# Mutating a minibinder against a GST C-terminal domain-containing protein

The target is a GST C-terminal domain-containing protein from Amorphochlora amoebiformis.

Target sequence: MYRGPMDASLRADQLKSVKSYLDFLEHLLSDPKAPGADTPAADGPFCAGSKPSLGDLVAYPTFVFIDYMLPKKFGWKDVFETRPGLARWWDAMNHWEPASRVGDEVTEALISWDNDGRWERVGIEEQVKTSTNLQWSFD

Starting binder sequence: MKKFSKKEKELLKYLKDIIDDELDPKDGKPVKIKKKSGSNDEETVAYPLLKPFYDFYRDVLGDPDDLFKIIEAIIELIEEFEEEEN

This is the structural model for those sequences.
């Protein structure tokens, strides 16, 4: 499935796609004119409104990865600083005990893999250091 | 009994399609999200919530264990959510 080192240009292009996705989610969470804007869902911190729902559960573990990997390996700034809807969502999810517990488990795995040299072996750290003609961080 | 919203069902279906995508890419059309004012005929609407992150795990991180950990975490959260609803 995953085979060999990733091409640096492909890796950097996919990081640009991550930025676009974060901006899209911010738009959905913050824009009163977004889909469902005429319903209570637009008013809550969660994807579907004032209470967690399936969308939040599906998204949350990926944001644990994003919060760890983007700053530590690719030099991103805090993705929540410029995205208040996501920041509100992230805070709300982290105050829901089952989510924070699962998030801690995912974070423990990320730290263990990092300590075992996973990201060094796939070439991420060397590519970021040496491919200075590519953009690795986005705001 | 908890019913999933239409959006929640679409997200779960999209996650399943991502998992199945290795063998035969689906019809190739992205899941369409309602256009905002000012978007014209451009059908480059964003992929559903998880497609860019699936590409992130595959193309940026390069190890399938990341995807499996995400799936495991999602399943655990669903189980916790259902227990609180009971």
């Amino acid at each position: 499935m995953y085979r060999g080192p990733m091409d640096a240009s492909l890796r950097a292009d996919q990081l640009k796609s991550v930025k676009s996705y974060l901006d899209f989610l911010e738009h959905l969470l913050s824009d009163p004119k977004a889909p469902g804007a005429d319903t209570p869902a637009a008013d809550g911190p969660f994807c579907a409104g004032s209470k967690p729902s399936l969308g939040d559960l599906v998204a949350y573990p990926t944001f644990v990865f994003i919060d760890y990997m983007l700053p530590k390996k690719f030099g991103w700034k805090d993705v929540f600083e410029t995205r208040p809807g996501l920041a509100r969502w992230w805070d709300a999810m982290n105050h829901w005990e089952p989510a924070s517990r699962v998030g801690d488990e995912v974070t423990e795995a990320l730290i263990s893999w990092d300590n075992d040299g996973r990201w060094e072996r796939v070439g991420i750290e060397e590519q970021v250091k040496t491919s200075t003609n590519l953009q690795w961080s986005f705001d | 009994m908890k019913k999933f919203s239409k959006k929640e069902k679409e997200l779960l279906k999209y996650l399943k399609d991502i998992i199945d995508d290795e063998l035969d890419p689906k019809d190739g059309k992205p899941v369409k999200i309602k256009k905002k004012s000012g978007s014209n005929d451009e059908e480059t609407v964003a992929y559903p919530l998880l497609k860019p992150f699936y590409d992130f795990y595959r193309d940026v991180l390069g190890d399938p264990d990341d995807l499996f950990k995400i799936i495991e975490a999602i399943i655990e959260l669903i189980e916790e959510f259902e227990e609180e609803e009971n």

All structures and binding effects described here are computed, and none is measured.

## 1. Leu12 to Ile, Ile33 to Ala

In terms of binding the target, mutating Leu12 to Ile and Ile33 to Ala presumably leaves the binder on par with the starting design, which remains the baseline. In the binder's first helix, Ile12 rests against target Leu54 just as its isomer leucine does. Position 33, in a loop, has no steady target contact with either side chain.

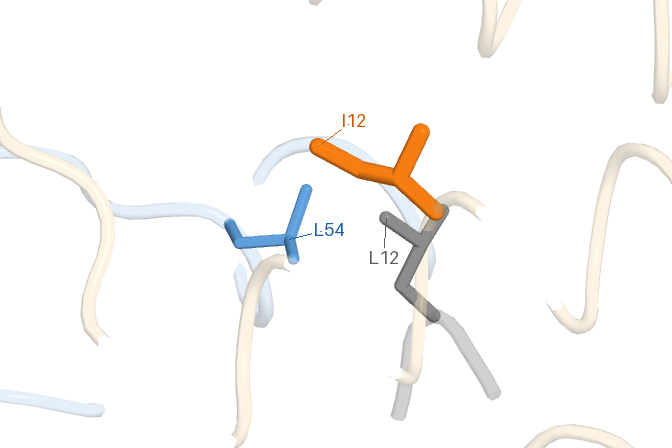
Binder Leu12 to Ile beside target Leu54, with the old side chain gray, the new one orange and target residues blue. Each close-up shows one of several predicted models, with close polar atoms joined by dashes; the discussion ignores those that don't recur across predictions.

## 2. Ile70 to Met

With Ile70 mutated to Met, binding rises sharply, per the model, and this candidate becomes the baseline. Ile70, in the binder's third helix, packs against target Pro61 and Phe65, whereas Met70 only grazes those residues and Thr62. Nearby, binder Asp66 gains contact with target Trp113, and binder Lys69 loses target Val106. The contacts do not explain so large a gain, though a flexible, unbranched side chain may let the helix settle more comfortably.

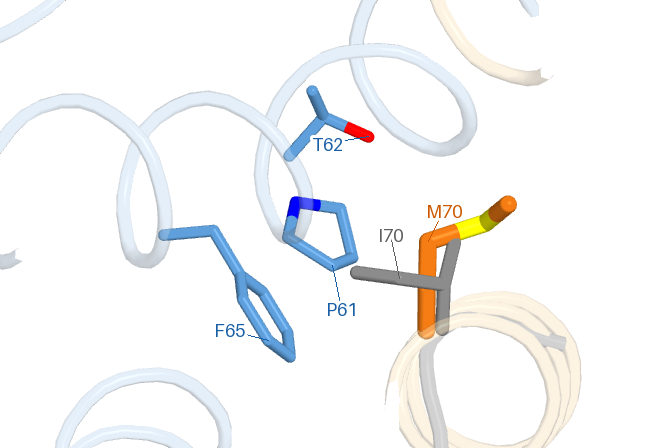
Binder Ile70 to Met, with target Pro61, Thr62 and Phe65.

## 3. Asp66 to Gly, Ile74 to Val

After Asp66 to Gly and Ile74 to Val, predicted binding improves, and both mutations enter the baseline. Asp66 lies against target Phe65, Trp113 and Trp119 and forms a salt bridge with Arg118. Gly66 gives up the bridge and only brushes Phe65 and Trp113, while neighboring binder Asp65 gains contact with Trp113. Val74 keeps isoleucine's contacts with target Val58 and Pro61.

Both mutations trim the third helix, and one removes a charge from an aromatic patch. Either could help, so neither can take the credit alone.

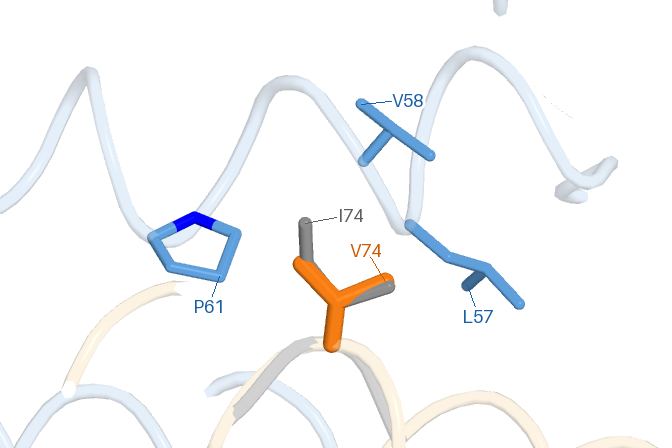
Binder Ile74 to Val, with target Leu57, Val58 and Pro61.

## 4. Phe53 to Leu, Asp65 to Glu

Mutating Phe53 to Leu and Asp65 to Glu presumably makes the binder inferior to the baseline, so neither is kept. Phe53, in the second helix, spans target Tyr21, Val58, Ala59 and Thr62, but the smaller leucine reaches only Val58 and Thr62. Glu65 still touches target Arg118, yet loses aspartate's salt bridge to it and the contact with Trp113. Keeping a side chain's chemical class does not guarantee keeping its geometry.

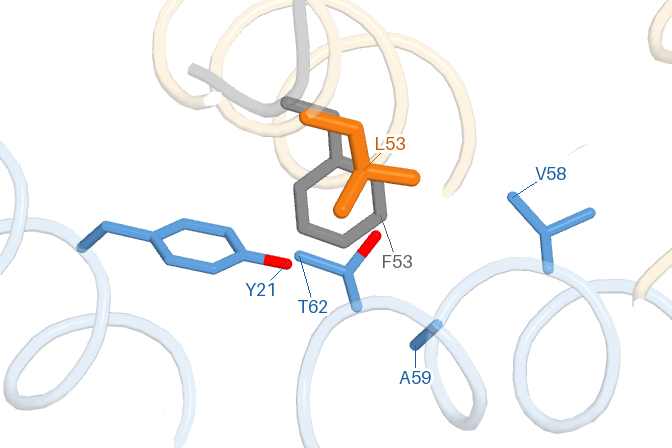
Binder Phe53 to Leu, with target Tyr21, Val58, Ala59 and Thr62.

## 5. Tyr47 to Ala, Tyr57 to Met

With Tyr47 to Ala and Tyr57 to Met, binding drops steeply, per the model, and the baseline stands. Position 47 has no steady target contact before or after. Tyr57 packs against target Thr62 and Phe65 and hydrogen-bonds to Thr62, while methionine, lacking the ring and hydroxyl, retains only Phe65. Binder Phe53 also slips off target Val58 and Ala59. Position 57 is the likelier cause, although removing Tyr47 could disturb the binder's own fold.

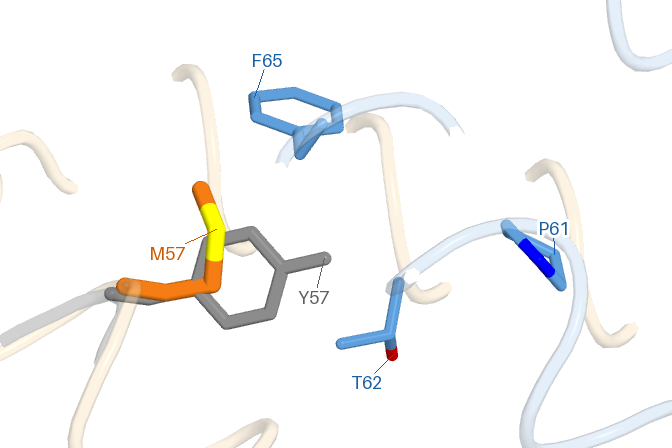
Binder Tyr57 to Met, with target Pro61, Thr62 and Phe65.

## 6. Gly66 to Ala

After Gly66 to Ala, predicted binding is essentially unchanged, and glycine stays. The added methyl group turns a glancing touch on target Phe65 and Trp113 into proper packing, and binder Glu76 gains a salt bridge with target Arg101. These additions bring no clear benefit, and the position seems to accept either small, uncharged residue.

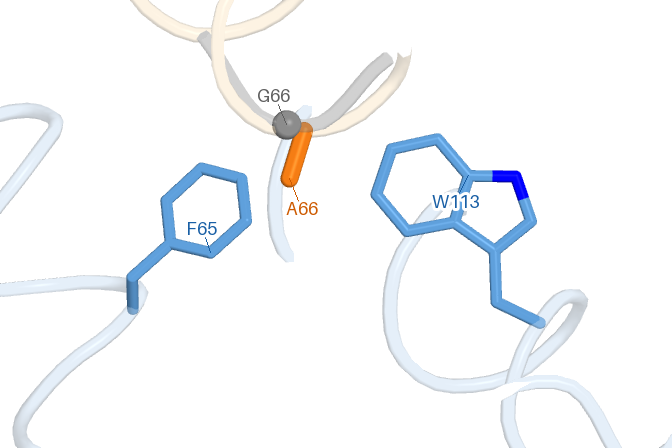
Binder Gly66 to Ala, with target Phe65 and Trp113.

## 7. Lys36 to Tyr, Ala73 to Tyr

Mutating Lys36 to Tyr and Ala73 to Tyr presumably leaves binding far weaker than the baseline's, and the candidate is dropped. Loop position 36 makes no steady target contact either way. Ala73 sits against target Pro61, and tyrosine extends from there to Val102, Glu105 and Val106. Meanwhile, binder Leu49, Phe56 and Asp65 lose target Leu25, Phe65 and Trp113, respectively. The bulky ring may act as a wedge, making local contacts while loosening others.

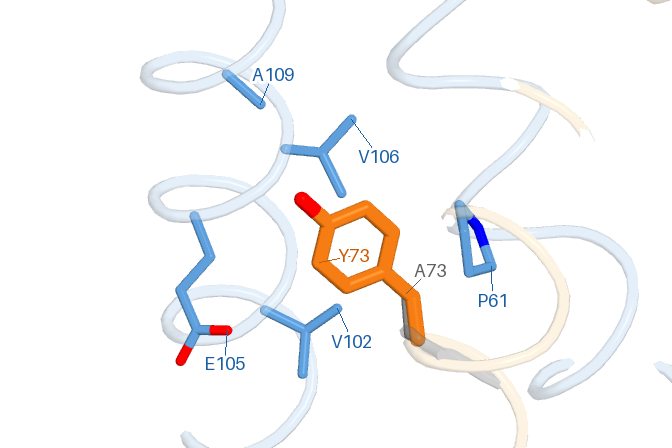
Binder Ala73 to Tyr, with target Pro61, Val102, Glu105, Val106 and Ala109.

## 8. Phe56 to Ile

With Phe56 mutated to Ile, binding falls sharply, per the model, so phenylalanine stays. Its ring reaches from the second helix to target Phe65 and Ile66, while isoleucine touches only Ile66. Binder Phe53 also loses target Tyr21, Ala59 and Thr62, and closer packing by binder Met70 does not compensate. The ring at 56 probably helps seat this whole stretch of helix.

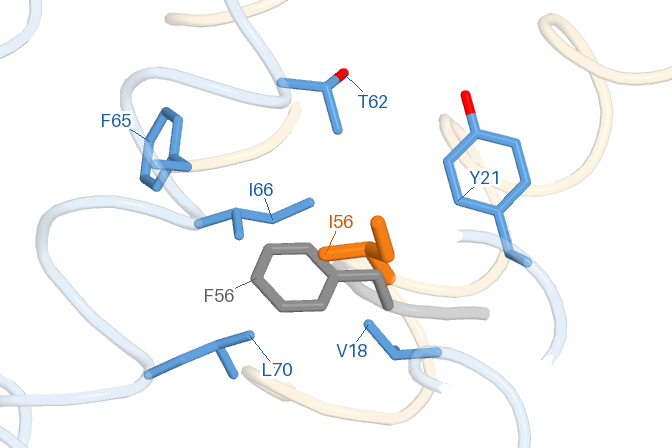
Binder Phe56 to Ile, with target residues including Val18, Phe65 and Ile66.

## 9. Leu61 to Arg, Glu84 to Asp

After Leu61 to Arg and Glu84 to Asp, predicted binding is greatly reduced, and neither is carried forward. The model cannot place this candidate reliably, so only the old contacts offer clues. Leu61 nestles among target Phe65, Met69 and Trp119, a hydrophobic site likely to resist a charged arginine. Glu84 packs against target Trp96 and hydrogen-bonds to it, which the shorter aspartate might not manage. Either mutation could be responsible.

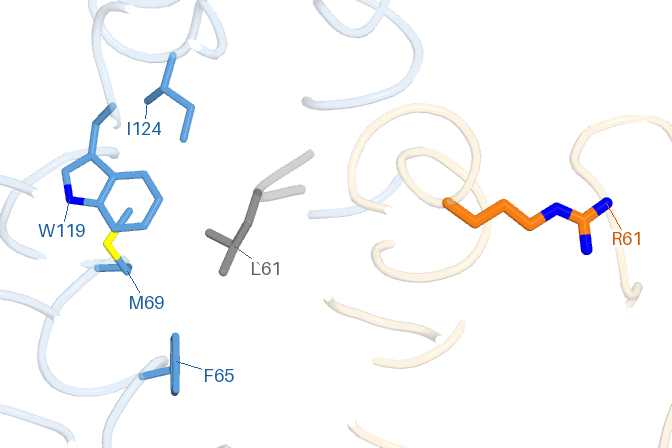
Binder Leu61 to Arg, laid onto the baseline's pose, with target Phe65, Met69, Trp119 and Ile124.

## 10. Ala73 to Ser, Val74 to His

Mutating Ala73 to Ser and Val74 to His presumably makes the binder far inferior to the baseline, which is retained. The resulting pose is too uncertain for its contacts to be read. In the baseline, both residues meet target Pro61, and Val74 also meets Val58. The mutations bring polar groups, and with histidine extra bulk, to this nonpolar surface. That is a plausible mismatch, though their effects cannot be separated.

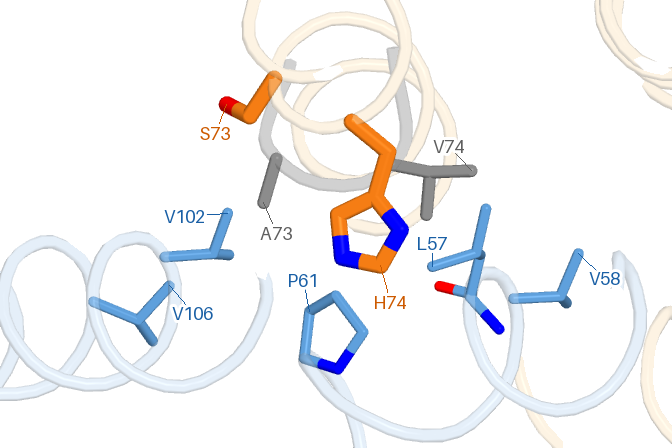
Binder Val74 to His and Ala73 to Ser, with target Leu57, Val58, Pro61, Val102 and Val106.

## 11. Glu43 to Gln, Ala73 to Gly

With Glu43 to Gln and Ala73 to Gly, binding rises, per the model, and this candidate becomes the baseline. Position 43, in the second helix, loses a negative charge but has no steady target contact in either form. Gly73 only skims target Pro61 and Val102, where alanine packs against Pro61. Less bulk may let the helix lie closer, which fits the predicted losses in the candidates carrying tyrosine or serine here. Each of these has a second mutation, however, and Gln43 may contribute.

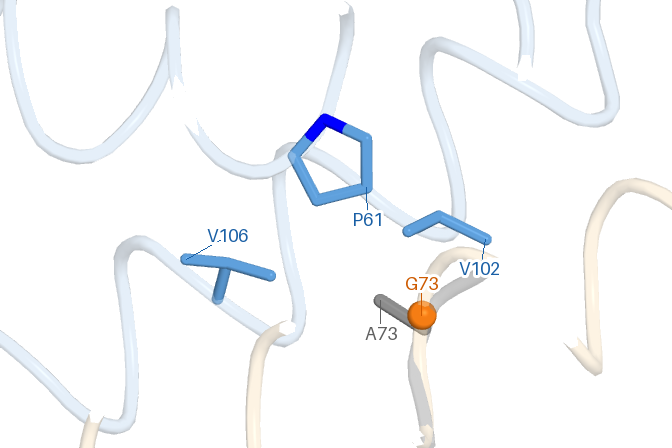
Binder Ala73 to Gly, with target Pro61, Val102 and Val106.

## 12. Phe53 to Asn

After Phe53 to Asn, predicted binding is much reduced, and the mutation is discarded. Asparagine hydrogen-bonds to target Tyr21 and still touches Thr62, but leaves Val58 and Ala59. Farther along the helix, binder Asp41 loses its contact with target Ala48 and its hydrogen bonds to Ser53 and the Gly55 backbone. A small polar group seems a poor substitute for the ring's broad nonpolar surface.

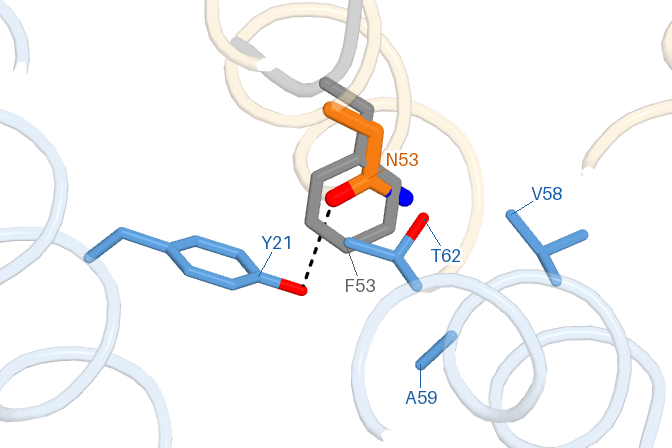
Binder Phe53 to Asn, with target Tyr21, Val58, Ala59 and Thr62.

## 13. Ala46 to Leu

Mutating Ala46 to Leu presumably weakens binding relative to the baseline, so alanine stays. Both side chains touch target Leu54 and Val58, and the extra bulk finds no new partner. Instead, binder Val45 loses contact with target Gly55, and binder Asp41 loses its hydrogen bond to that residue's backbone. Leucine probably props the start of the second helix away from the target.

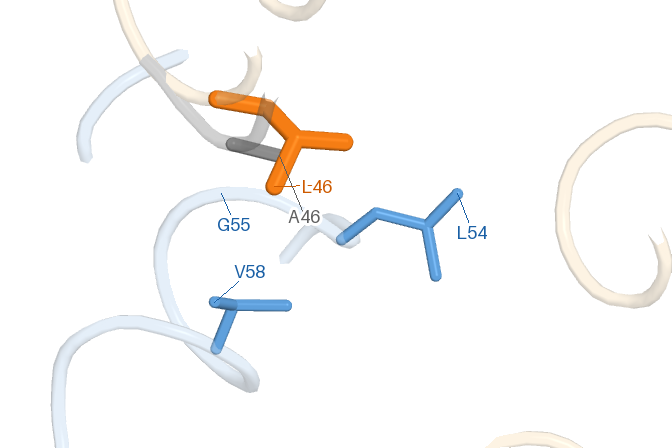
Binder Ala46 to Leu, with target Leu54, Gly55 and Val58.

## 14. Ser39 to Val, Ala46 to Leu

With Ser39 to Val and Ala46 to Leu together, binding drops, per the model, and the baseline is kept. Loop residue Ser39 lightly touches target Ala48, while valine makes no steady contact. Leu46 again meets target Leu54 and Val58, and the same contacts with Gly55 disappear. Binder Asp41 also loses its hydrogen bond to target Ser53, although binder Glu42 now touches that serine. Leu46 alone gives a similar predicted decline, so Val39 offers no evident rescue.

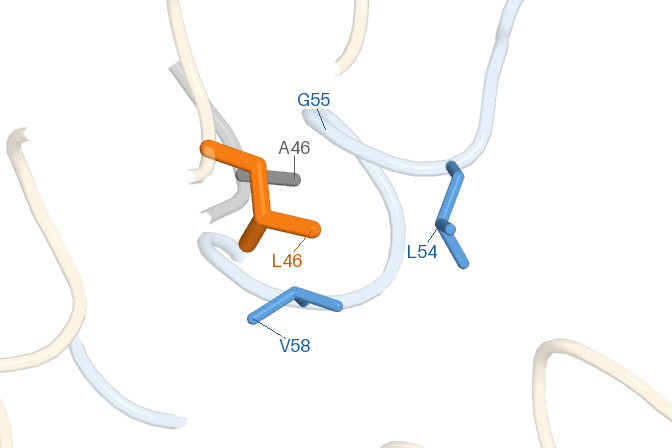
Binder Ala46 to Leu in the candidate also carrying Val39, with target Leu54, Gly55 and Val58.

## 15. Phe53 to Leu, Tyr57 to Met

After Phe53 to Leu and Tyr57 to Met, predicted binding is greatly reduced, and neither is adopted. Leu53 holds target Ala59 and Thr62 but loses Tyr21 and Val58. Met57 preserves packing against target Thr62 and Phe65, without tyrosine's hydrogen bond. Binder Asp41 again lets go of target Ala48, Ser53 and Gly55. Flexible aliphatic chains apparently cannot reproduce the fit of these rings, though the share of each is unclear.

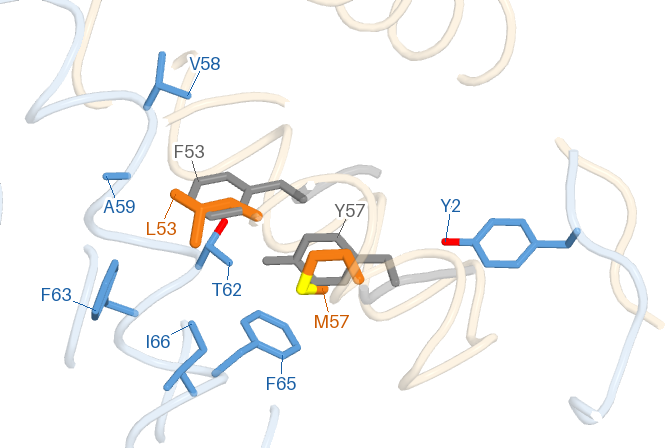
Binder Phe53 to Leu and Tyr57 to Met, with target residues including Val58, Ala59, Thr62 and Phe65.

## 16. Pro52 to His, Asp59 to Asn

For binding, Pro52 to His and Asp59 to Asn presumably leave the binder level with the baseline, which stays in place. His52 rests on target Tyr21 as proline does. Asn59 keeps target Gln14 but loses Met6 and Leu10. Binder Phe56 also loses target Phe65, and binder Asp41 its hydrogen bond to target Gly55. Both mutated positions seem tolerant, and some contacts can evidently go without a clear predicted cost.

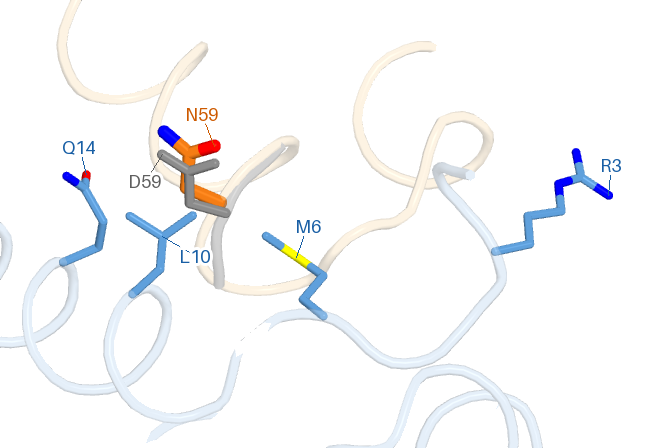
Binder Asp59 to Asn, with target Arg3, Met6, Leu10 and Gln14.

## 17. Phe53 to Leu

With Phe53 to Leu alone, binding drops steeply, per the model, and phenylalanine is retained. Leucine keeps target Val58 and Thr62 but loses Tyr21 and Ala59, and the binder shifts on the target. Binder Asp41 comes away from target Ala48, Ser53 and Gly55, and new contacts, such as binder Pro48 with target Phe24, do not make up for the losses. This candidate isolates the mutation and suggests that position 53 needs the ring's size and shape as well as its hydrophobicity.

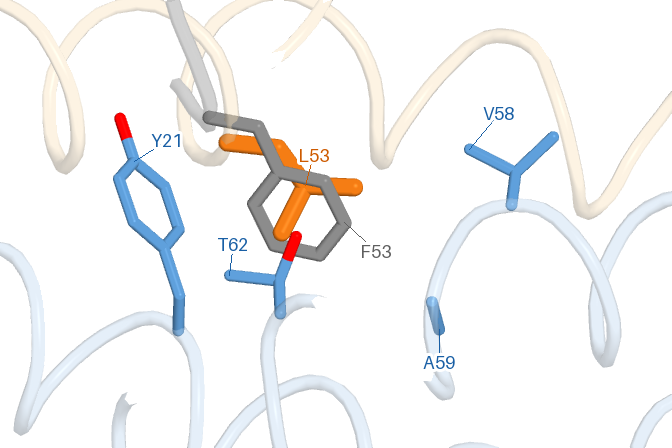
Binder Phe53 to Leu as a single mutation, with target Tyr21, Val58, Ala59 and Thr62.

## 18. Glu80 to Ala

After Glu80 to Ala, predicted binding is about the same, and the baseline keeps glutamate. Alanine still touches target Pro98 from the third helix but cannot form the salt bridge with Arg101. Binder Lys69 also loses target Ala109. The bridge may be worth little because water competes well for charged groups at an interface's edge.

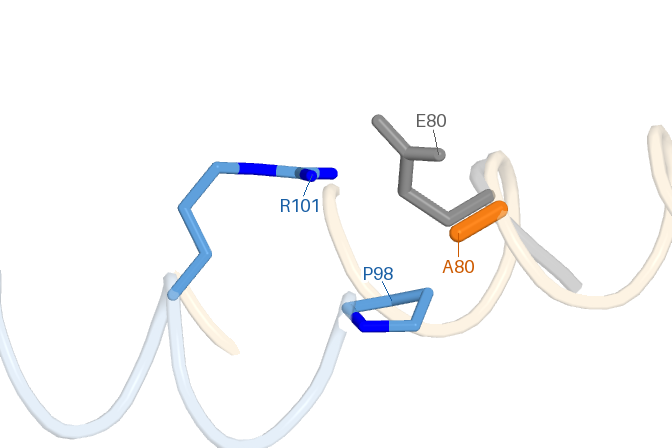
Binder Glu80 to Ala, with target Pro98 and Arg101.

## The best design

Candidate 11 is the best overall, with a confidently modelled interface and predicted binding far better than the starting design's. It carries Glu43 to Gln, Asp66 to Gly, Ile70 to Met, Ala73 to Gly and Ile74 to Val.

Final binder sequence: MKKFSKKEKELLKYLKDIIDDELDPKDGKPVKIKKKSGSNDEQTVAYPLLKPFYDFYRDVLGDPDGLFKMIEGVIELIEEFEEEEN

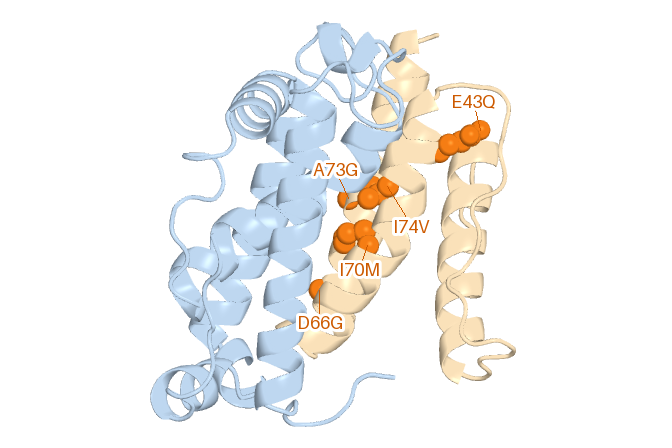
The final complex, with the target pale blue, the binder pale orange and side chains that differ from the start as orange spheres.

## What this target wants from a binder

The predictions favor aromatic residues along the binder's second helix. Phe53, covering target Tyr21, Val58, Ala59 and Thr62, and Phe56, against target Phe65, have the clearest support. Tyr57, hydrogen-bonded to target Thr62, and Leu61, in the hydrophobic site by target Met69 and Trp119, also look important, though both are tested only in paired mutations. Position 46 is best kept small, apparently letting binder Asp41 and Val45 reach target Gly55.

Along the third helix, the predictions favor little bulk facing target Pro61 and Phe65: Gly or Ala at 66, flexible Met at 70, Gly at 73 and Val at 74. Of the mutations kept, only Met70 has an individually established predicted gain. Binder Leu77 and Phe81 add hydrophobic packing around target Leu57, but are untested. The salt bridge from binder Glu80 appears dispensable, while the value of the one between binder Asp65 and target Arg118 is unresolved.

The predictions argue against replacing the rings at 53, 56 and 57, enlarging 46 or 73, and putting polar or charged groups at 61 or 74. They favor a close overall fit, which extra contacts from a larger side chain do not guarantee.